# Reading a minibinder's interface with a truncated hemoglobin

One phenylalanine, at the end of a target helix, lies where the binder's second and third helices both come to rest. It belongs to a bacterial group 1 truncated hemoglobin, and the binder facing it is a 72-residue, three-helix minibinder.

Target sequence: MSTLYERLGGEEAVDAAVDIFYDKVIADERISDYFINLDMVAQATKQKNFLTMVFGGPSNYGGKDMRSGHAHLGLNEEHFDAVVENLAATLQELNVAESDINDVANIANSVKDDVLNR

Starting binder: SRLERMMRIFDPILEFAKKKKNPKDALIIMVLLTAAFLLFYDLNDDDDDDDDDDEILAKYMKKGTDEFLKQQ

Here is the predicted structure of the unmutated complex.
């Protein structure tokens, strides 16, 4: 018997959603120059593994793979706003209801200062 | 701290997802919001001293997501 996460399409849904989202972010001219020297395929894979562990059931909770080794990119509020727009576009592509997408934008704005450490 | 900020960010995401009637949409929304915000933590900070905090965060997040999945 598969886990509830798996029955909801968790691994497949996570994989597709993350791929769509990262493709949009990488293509966004407002932010793409910050990623030009990064292996964004490896970054997306790292994120998928973490998210699968967090959402997929029993796993190695001592995940050292989240350890930082990334460049200091200096992403700012304008980049945050662009990322949220791409998140909304990803949800639209996945046929999420528009009212839910608006709520997602409101959540993002409510935590923006914490995300930007300001 | 970084850990405290991430916990404050995750709680609203989890509470929102718990309110959704469509569990697939709730999962996708929670995953994507988390991924977007982890992108900023992974790419804006380069701090190898965060390993213990990342383990604590992963355990915290897994507890919340396990509760969400049981509700479904």
């Amino acid at each position: 018997m598969s886990t509830l996460y798996e029955r909801l399409g968790g691994e497949e849904a996570v994989d597709a959603a993350v791929d769509i989202f990262y493709d949009k972010v990488i293509a966004d001219e407002r932010i793409s120059d910050y990623f030009i020297n990064l292996d964004m395929v490896a970054q997306a894979t790292k994120q998928k593994n973490f998210l699968t562990m967090v959402f997929g059931g029993p796993s190695n909770y001592g995940g050292k793979d989240m350890r930082s080794g990334h460049a200091h990119l200096g992403l700012n509020e304008e980049h945050f706003d662009a990322v949220v727009e791409n998140l909304a576009a990803t949800l639209q592509e996945l046929n999420v209801a528009e009212s839910d997408i608006n709520d997602v934008a409101n959540i993002a704005n409510s935590v923006k200062d914490d995300v930007l450490n300001r | 701290s970084r850990l405290e900020r991430m916990m404050r960010i995750f709680d609203p995401i989890l509470e929102f997802a718990k309110k959704k009637k469509n569990p697939k949409d709730a999962l996708i929304i929670m995953v994507l919001l988390t991924a977007a915000f982890l992108l900023f933590y992974d790419l804006n900070d380069d701090d190898d001293d965060d390993d213990d905090d990342d383990e604590i965060l992963a355990k915290y997040m897994k507890k919340g997501t396990d509760e969400f999945l049981k509700q479904q």

That phenylalanine is target F55, part of a largely hydrophobic site edged with charged residues and a histidine-containing loop. All structures and changes in binding here are computed, and none is measured. Each variant adds one or more swaps to the running best and is judged against it.

## 1. D42W

Binder D42, on helix 2, hydrogen-bonds to target Q43. How would you describe the impact of D42W on binding?

Positive, the prediction says. The tryptophan lies against target K46, Q47, F50 and H70, and its backbone bonds to that of A71. A broad ring probably buries enough surface to outweigh the lost polar bond. D42W enters the running best.

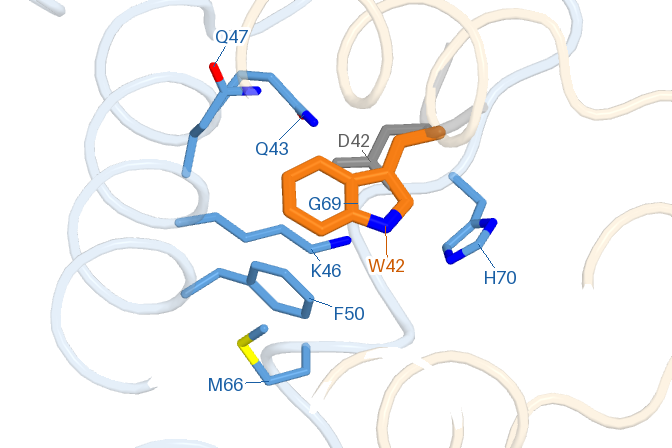
D42W, with the old side chain in gray, the new one in orange, and target residues including Q43, Q47, F50 and H70 in blue. These views use one predicted model apiece and draw its polar contacts as dashes; the text goes by what most predictions agree on, which may be fewer bonds.

## 2. L39F

Binder L39, on helix 2, rests against target Y22. True or false: L39F would boost affinity.

False; predicted affinity stays level. The phenylalanine keeps target Y22 and reaches V25 and F35, yet the wider contact brings no evident benefit here. Leucine stays.

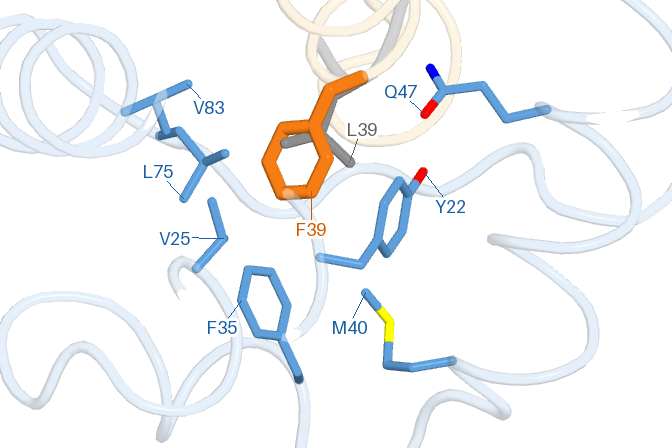
L39F beside target Y22, V25 and F35.

## 3. D45V

In the loop after helix 2, binder D45 hydrogen-bonds to target H70, touches H72, and bonds through its backbone to A71 and H72. Suppose we claim that D45V would impair recognition. True?

Not true; modelled recognition holds steady. Valine loses the side-chain bond but still touches target H70 and retains the backbone bonds, which may be what matters here. The swap is not kept.

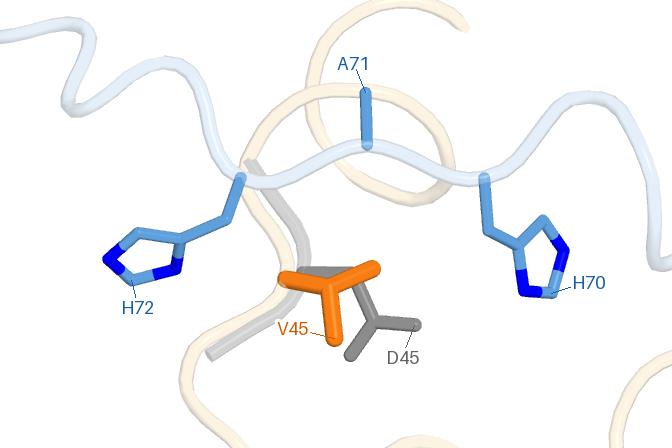
D45V with target H70, A71 and H72.

## 4. N44M

Binder N44, in the same loop, nestles against target G74 and L75 and hydrogen-bonds to their backbone. What would N44M do to binding?

Weaken it, by the prediction. Methionine leaves that loop and touches target V115 instead. Its side chain cannot replace the amide's hydrogen bonds, the likely cost, so asparagine stays.

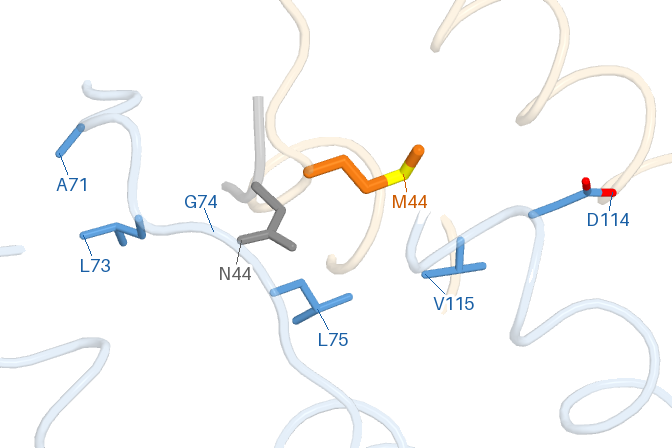
N44M near target G74, L75 and V115.

## 5. N44M and E55K

Now the swap at binder N44, partner of target G74 and L75, comes with one at binder E55, a helix 3 residue with no stable target contact. True or false: N44M with E55K would raise affinity.

False; computed affinity falls. Methionine again turns to target V115, while the lysine only grazes G62 and G63. That apparently cannot make up for the missing hydrogen bonds, and both swaps are dropped.

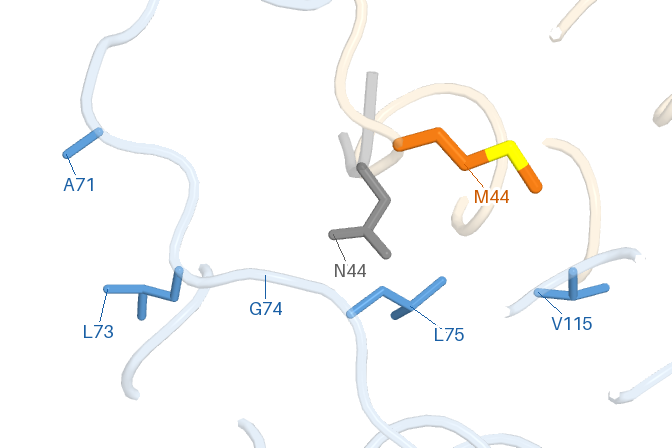
N44M among target A71, G74, L75 and V115.

## 6. A35Q and N44S

Binder A35, on helix 2, touches target Q47 and bonds to it through its own backbone, while binder N44 holds target G74 and L75. A35Q with N44S would impair recognition: is that true?

True, recognition is predicted to suffer. Glutamine lodges among target V18, F21 and L51, bonding to V18's backbone, and serine merely brushes Y34 and L75. Either a polar group in greasy surroundings or the lost loop bonds could be responsible. Neither swap is kept.

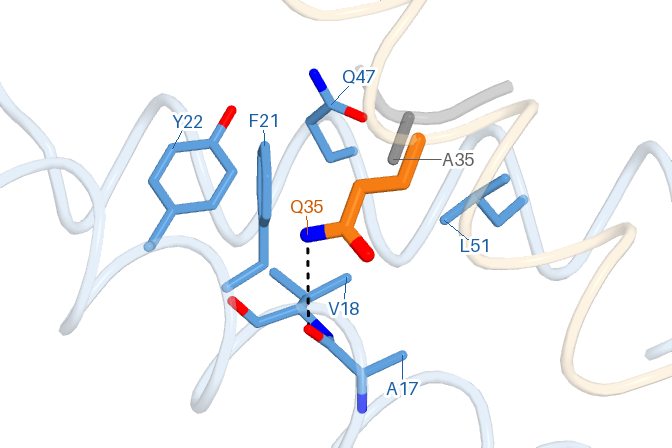
A35Q with target V18, F21, Q47 and L51.

## 7. V31I and F68W

Binder V31, on helix 2, meets target V14 and F55; binder F68, on helix 3, has no lasting target contact. How would you rate V31I together with F68W?

Favorable for binding, as modelled. Isoleucine keeps the same partners, and tryptophan makes no lasting contact either. Snugger filling or a better-packed binder is conceivable, but the contacts do not explain the gain or say which swap earns it. Both join the running best.

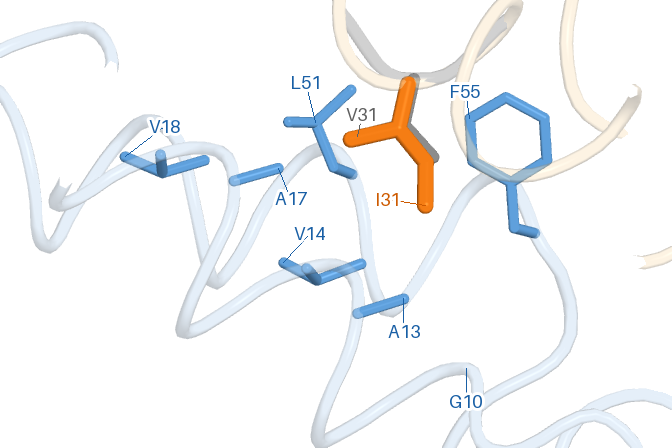
V31I near target A13, V14 and F55.

## 8. F16R and L33F

Binder F16, on helix 1, covers target D103 and I107, and binder L33, on helix 2, meets target L87, V104 and I107. True or false: F16R with L33F would strengthen binding.

False; expected affinity goes down. Arginine forms salt bridges with target D100 and D103 and still touches I107, while phenylalanine trades target L87 and V104 for A108. Binder W42 also loses target H70 and A71. Disturbed packing may outweigh the new charge pairs, though neither swap can be blamed alone. Both are discarded.

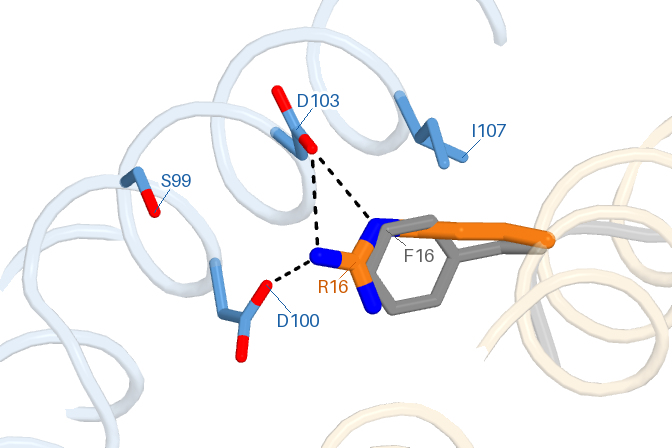
F16R with target D100, D103 and I107.

## 9. T65D

Binder T65, on helix 3, hydrogen-bonds to the backbone of target V54 and leans on F55. Someone says T65D would impair recognition. True?

True, and the predicted loss is large. The variant has no reliable placement on the target, so its contacts cannot be read. Plausibly, aspartate fails to donate threonine's hydrogen bond and puts a charge beside a hydrophobic ring. Threonine stays.

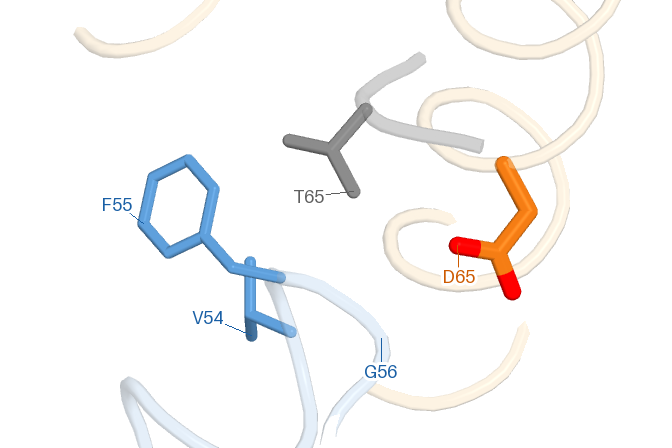
T65D, laid onto the earlier design's pose, with target V54, F55 and G56.

## 10. D54Y

Binder D54, on helix 3, forms a salt bridge with target K46, touches M66 and hydrogen-bonds to H70. What impact would D54Y have on binding?

A negligible one, as computed. Tyrosine gives up those polar links and lies against target M66 and R67, perhaps an even trade. The running best is unchanged.

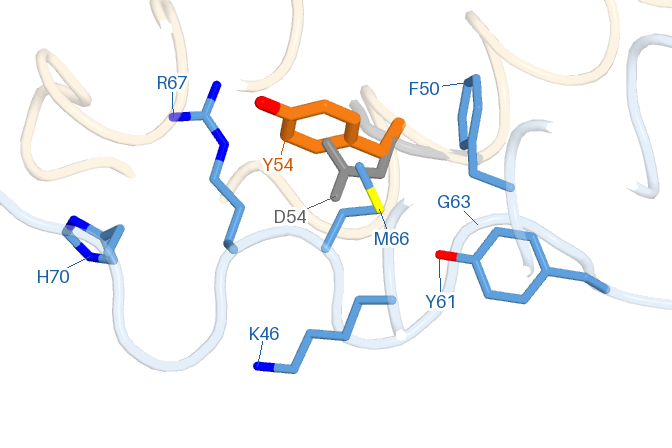
D54Y among target K46, M66, R67 and H70.

## 11. R5W

Binder R5, on helix 1, lies along target D114 and N117 and hydrogen-bonds to the latter. True or false: R5W would boost affinity.

False; predicted affinity drops. Tryptophan contacts target D114 and V115 but loses N117, and binder I9 loses its own hold on D114 and V115. The ring seems to displace a useful neighbor while sacrificing a hydrogen bond. Arginine stays.

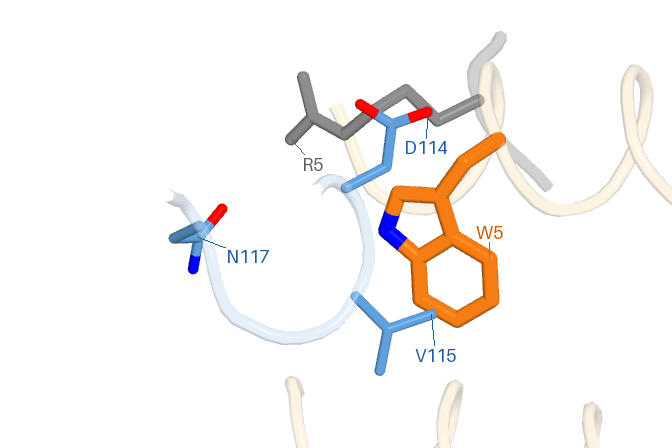
R5W beside target D114, V115 and N117.

## 12. L39F

In the present running best, binder L39 touches target Y22 and V83. Would it be true to say that L39F now impairs recognition?

No; modelled recognition improves, and L39F is carried forward. The ring meets target Y22, V25 and F35, and binder D48 gains a hydrogen bond to target H72. Aromatic neighbors plausibly suit phenylalanine, but it has these same partners in variant 2, where the outcome is level. The benefit may depend on the background, which now includes V31I and F68W; the ring's own contacts do not explain the difference.

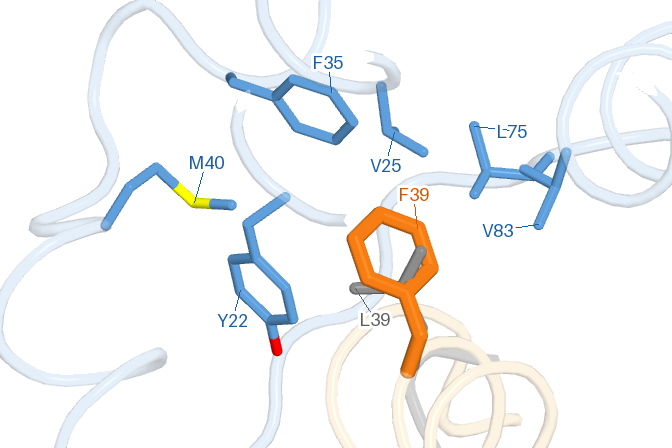
L39F with target Y22, V25, F35 and V83.

## 13. A36V

Binder A36, midway along helix 2, sits against target F21. How would you describe the effect of A36V on binding?

Negative, the calculation suggests. Valine keeps target F21 and adds L87, while binder D45 and D48 lose contacts with target H72. A branched side chain may crowd this spot, and valine also favors helices less than alanine does. Alanine stays.

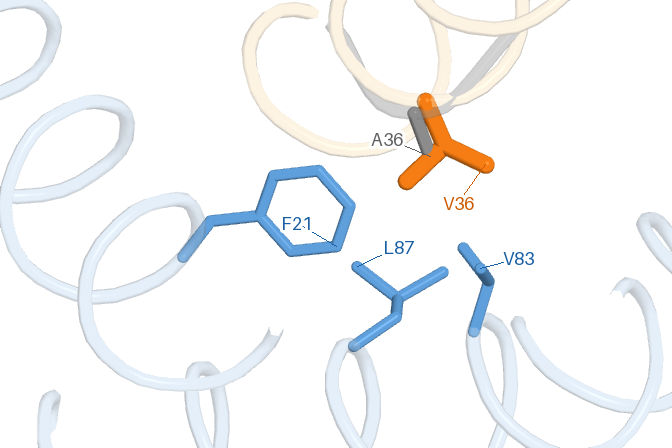
A36V with target F21, V83 and L87.

## 14. F10H and L43M

Binder F10, on helix 1, hardly reaches target F55. Binder L43, ending helix 2, touches target Q43 and L73 and pairs backbones with L73. True or false: F10H with L43M would raise affinity.

False; it is predicted to decline. Histidine has no persistent target contact, while methionine keeps leucine's partners and adds target A71. Binder I9 loses target D114, and binder D46 loses its bond to target N117, but other contacts form nearby and no clear cause emerges. Neither swap is kept.

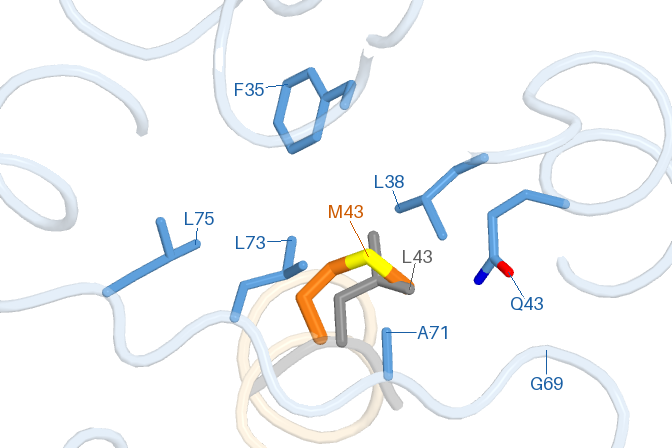
L43M near target Q43, A71 and L73.

## 15. L32A

Binder L32, on helix 2, reaches target A17, L87, T90 and L91. Consider the claim that L32A would impair recognition. True?

Not true; computed recognition improves. Alanine retains only target L91, but binder A36 now meets target L87, and binder F39 gains target F21 and M40. Removing bulk may let the helix settle more closely. L32A joins the running best.

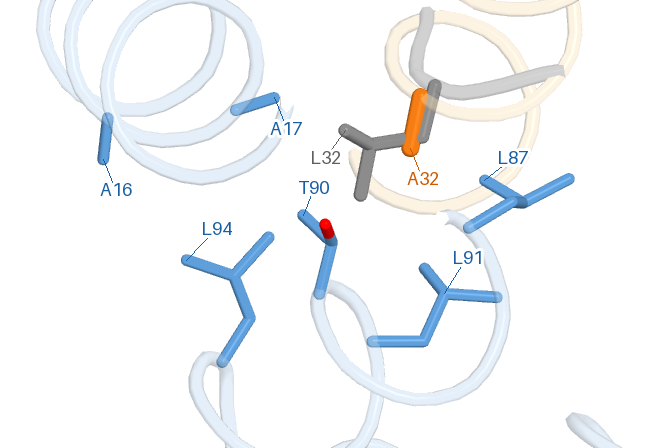
L32A among target A17, L87, T90 and L91.

## 16. N44H

Binder N44 still hydrogen-bonds to the backbone of target G74 and L75. What would N44H mean for binding?

A predicted loss. Histidine keeps the bond to target L75 and touches L116, but lets go of G74. Like methionine and serine, it fails to reproduce asparagine's full grip, which suggests that the amide's geometry matters. Asparagine remains.

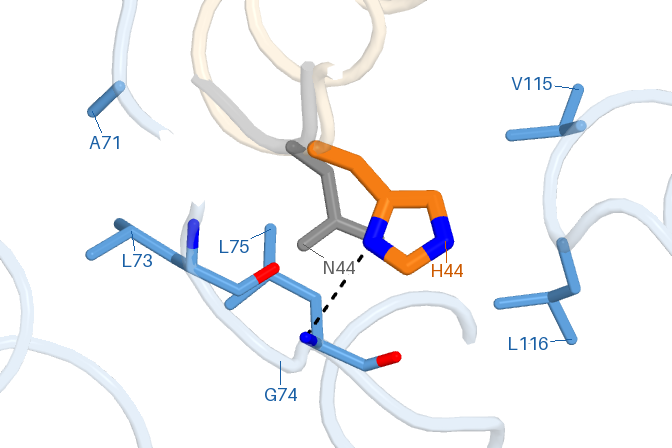
N44H with target G74, L75 and L116.

## 17. L38M

Binder L38, on helix 2, rests on target F50. True or false: L38M would tighten binding.

False; modelled affinity is about the same. Methionine also rests on target F50, and a flexible hydrophobic chain of similar size probably does the same job. Leucine is retained.

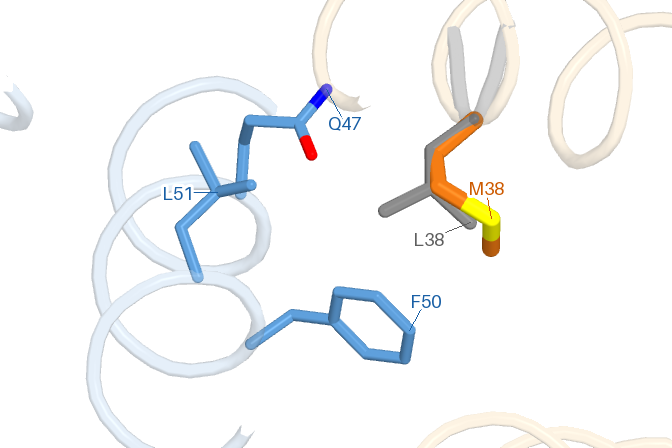
L38M beside target Q47, F50 and L51.

## 18. L38Y

Take binder L38 again, still against target F50. Is it true that L38Y would impair recognition?

True, and severely so in the prediction. Tyrosine contacts target Q47 and F50, while binder W42 loses both and shifts toward target L38, M40 and Q43. The rigid ring appears to take the tryptophan's place, a conflict methionine avoids. The swap is dropped.

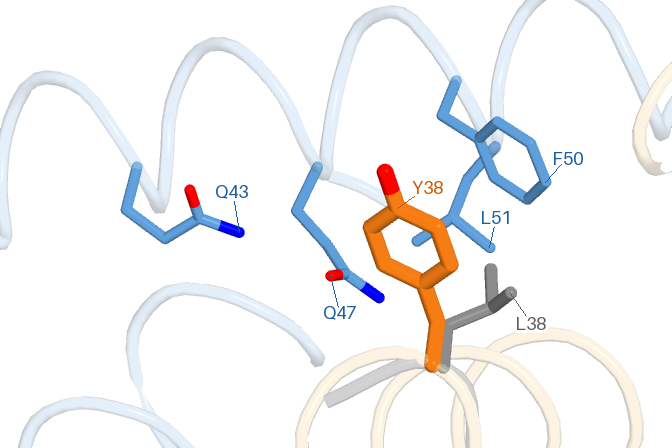
L38Y with target Q43, Q47 and F50.

## 19. L27F

Binder L27, early in helix 2, touches target L8 and F55. How would you describe the impact of L27F on binding?

Strongly negative, as computed. Phenylalanine keeps those partners and adds target Y5, G9 and A13, but binder I31 loses target A13 and binder T34 loses target F55. The larger ring may act as a wedge, gaining contacts at its neighbors' expense. Leucine stays.

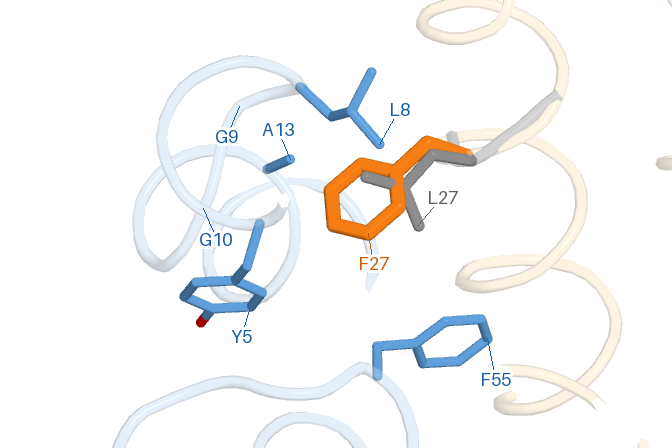
L27F among target Y5, L8, A13 and F55.

## The resulting design

The overall best is variant 15, carrying V31I, L32A, L39F, D42W and F68W. It is predicted to bind far better than the starting design, and its interface is modelled with confidence.

Final binder: SRLERMMRIFDPILEFAKKKKNPKDALIIMIALTAAFLFFYWLNDDDDDDDDDDEILAKYMKKGTDEWLKQQ

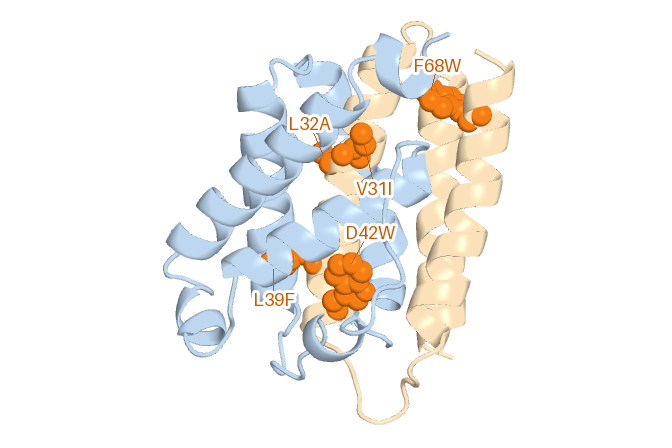
The whole final complex, with the target in pale blue, the binder in pale orange, and side chains that differ from the start as orange spheres.

## What does this target want from a binder?

The predictions favor a hydrophobic helix 2 with its bulk carefully placed. Large rings suit binder position 42, where tryptophan meets target Q47, F50 and H70, and, in the later background, position 39, where phenylalanine joins target F21, Y22 and F35. Alanine is favored at binder positions 32 and 36, leucine at 27, and leucine or methionine at 38. Isoleucine at 31 and tryptophan at 68 are supported only as a pair.

Around that core, they favor specific hydrogen-bond partners: binder N44 for the backbone of target G74 and L75, binder T65 for the backbone of target V54, and binder R5 for target N117 beside acidic D114. Binder positions 45 and 54 are more forgiving, tolerating valine and tyrosine respectively.

On the binder, the predictions argue against aspartate at 65, phenylalanine at 27 and tyrosine at 38 above all, and also against valine at 36, tryptophan at 5 and giving up asparagine at 44. Extra contacts alone are a poor guide, since a larger side chain can cost its neighbors their own hold on the target.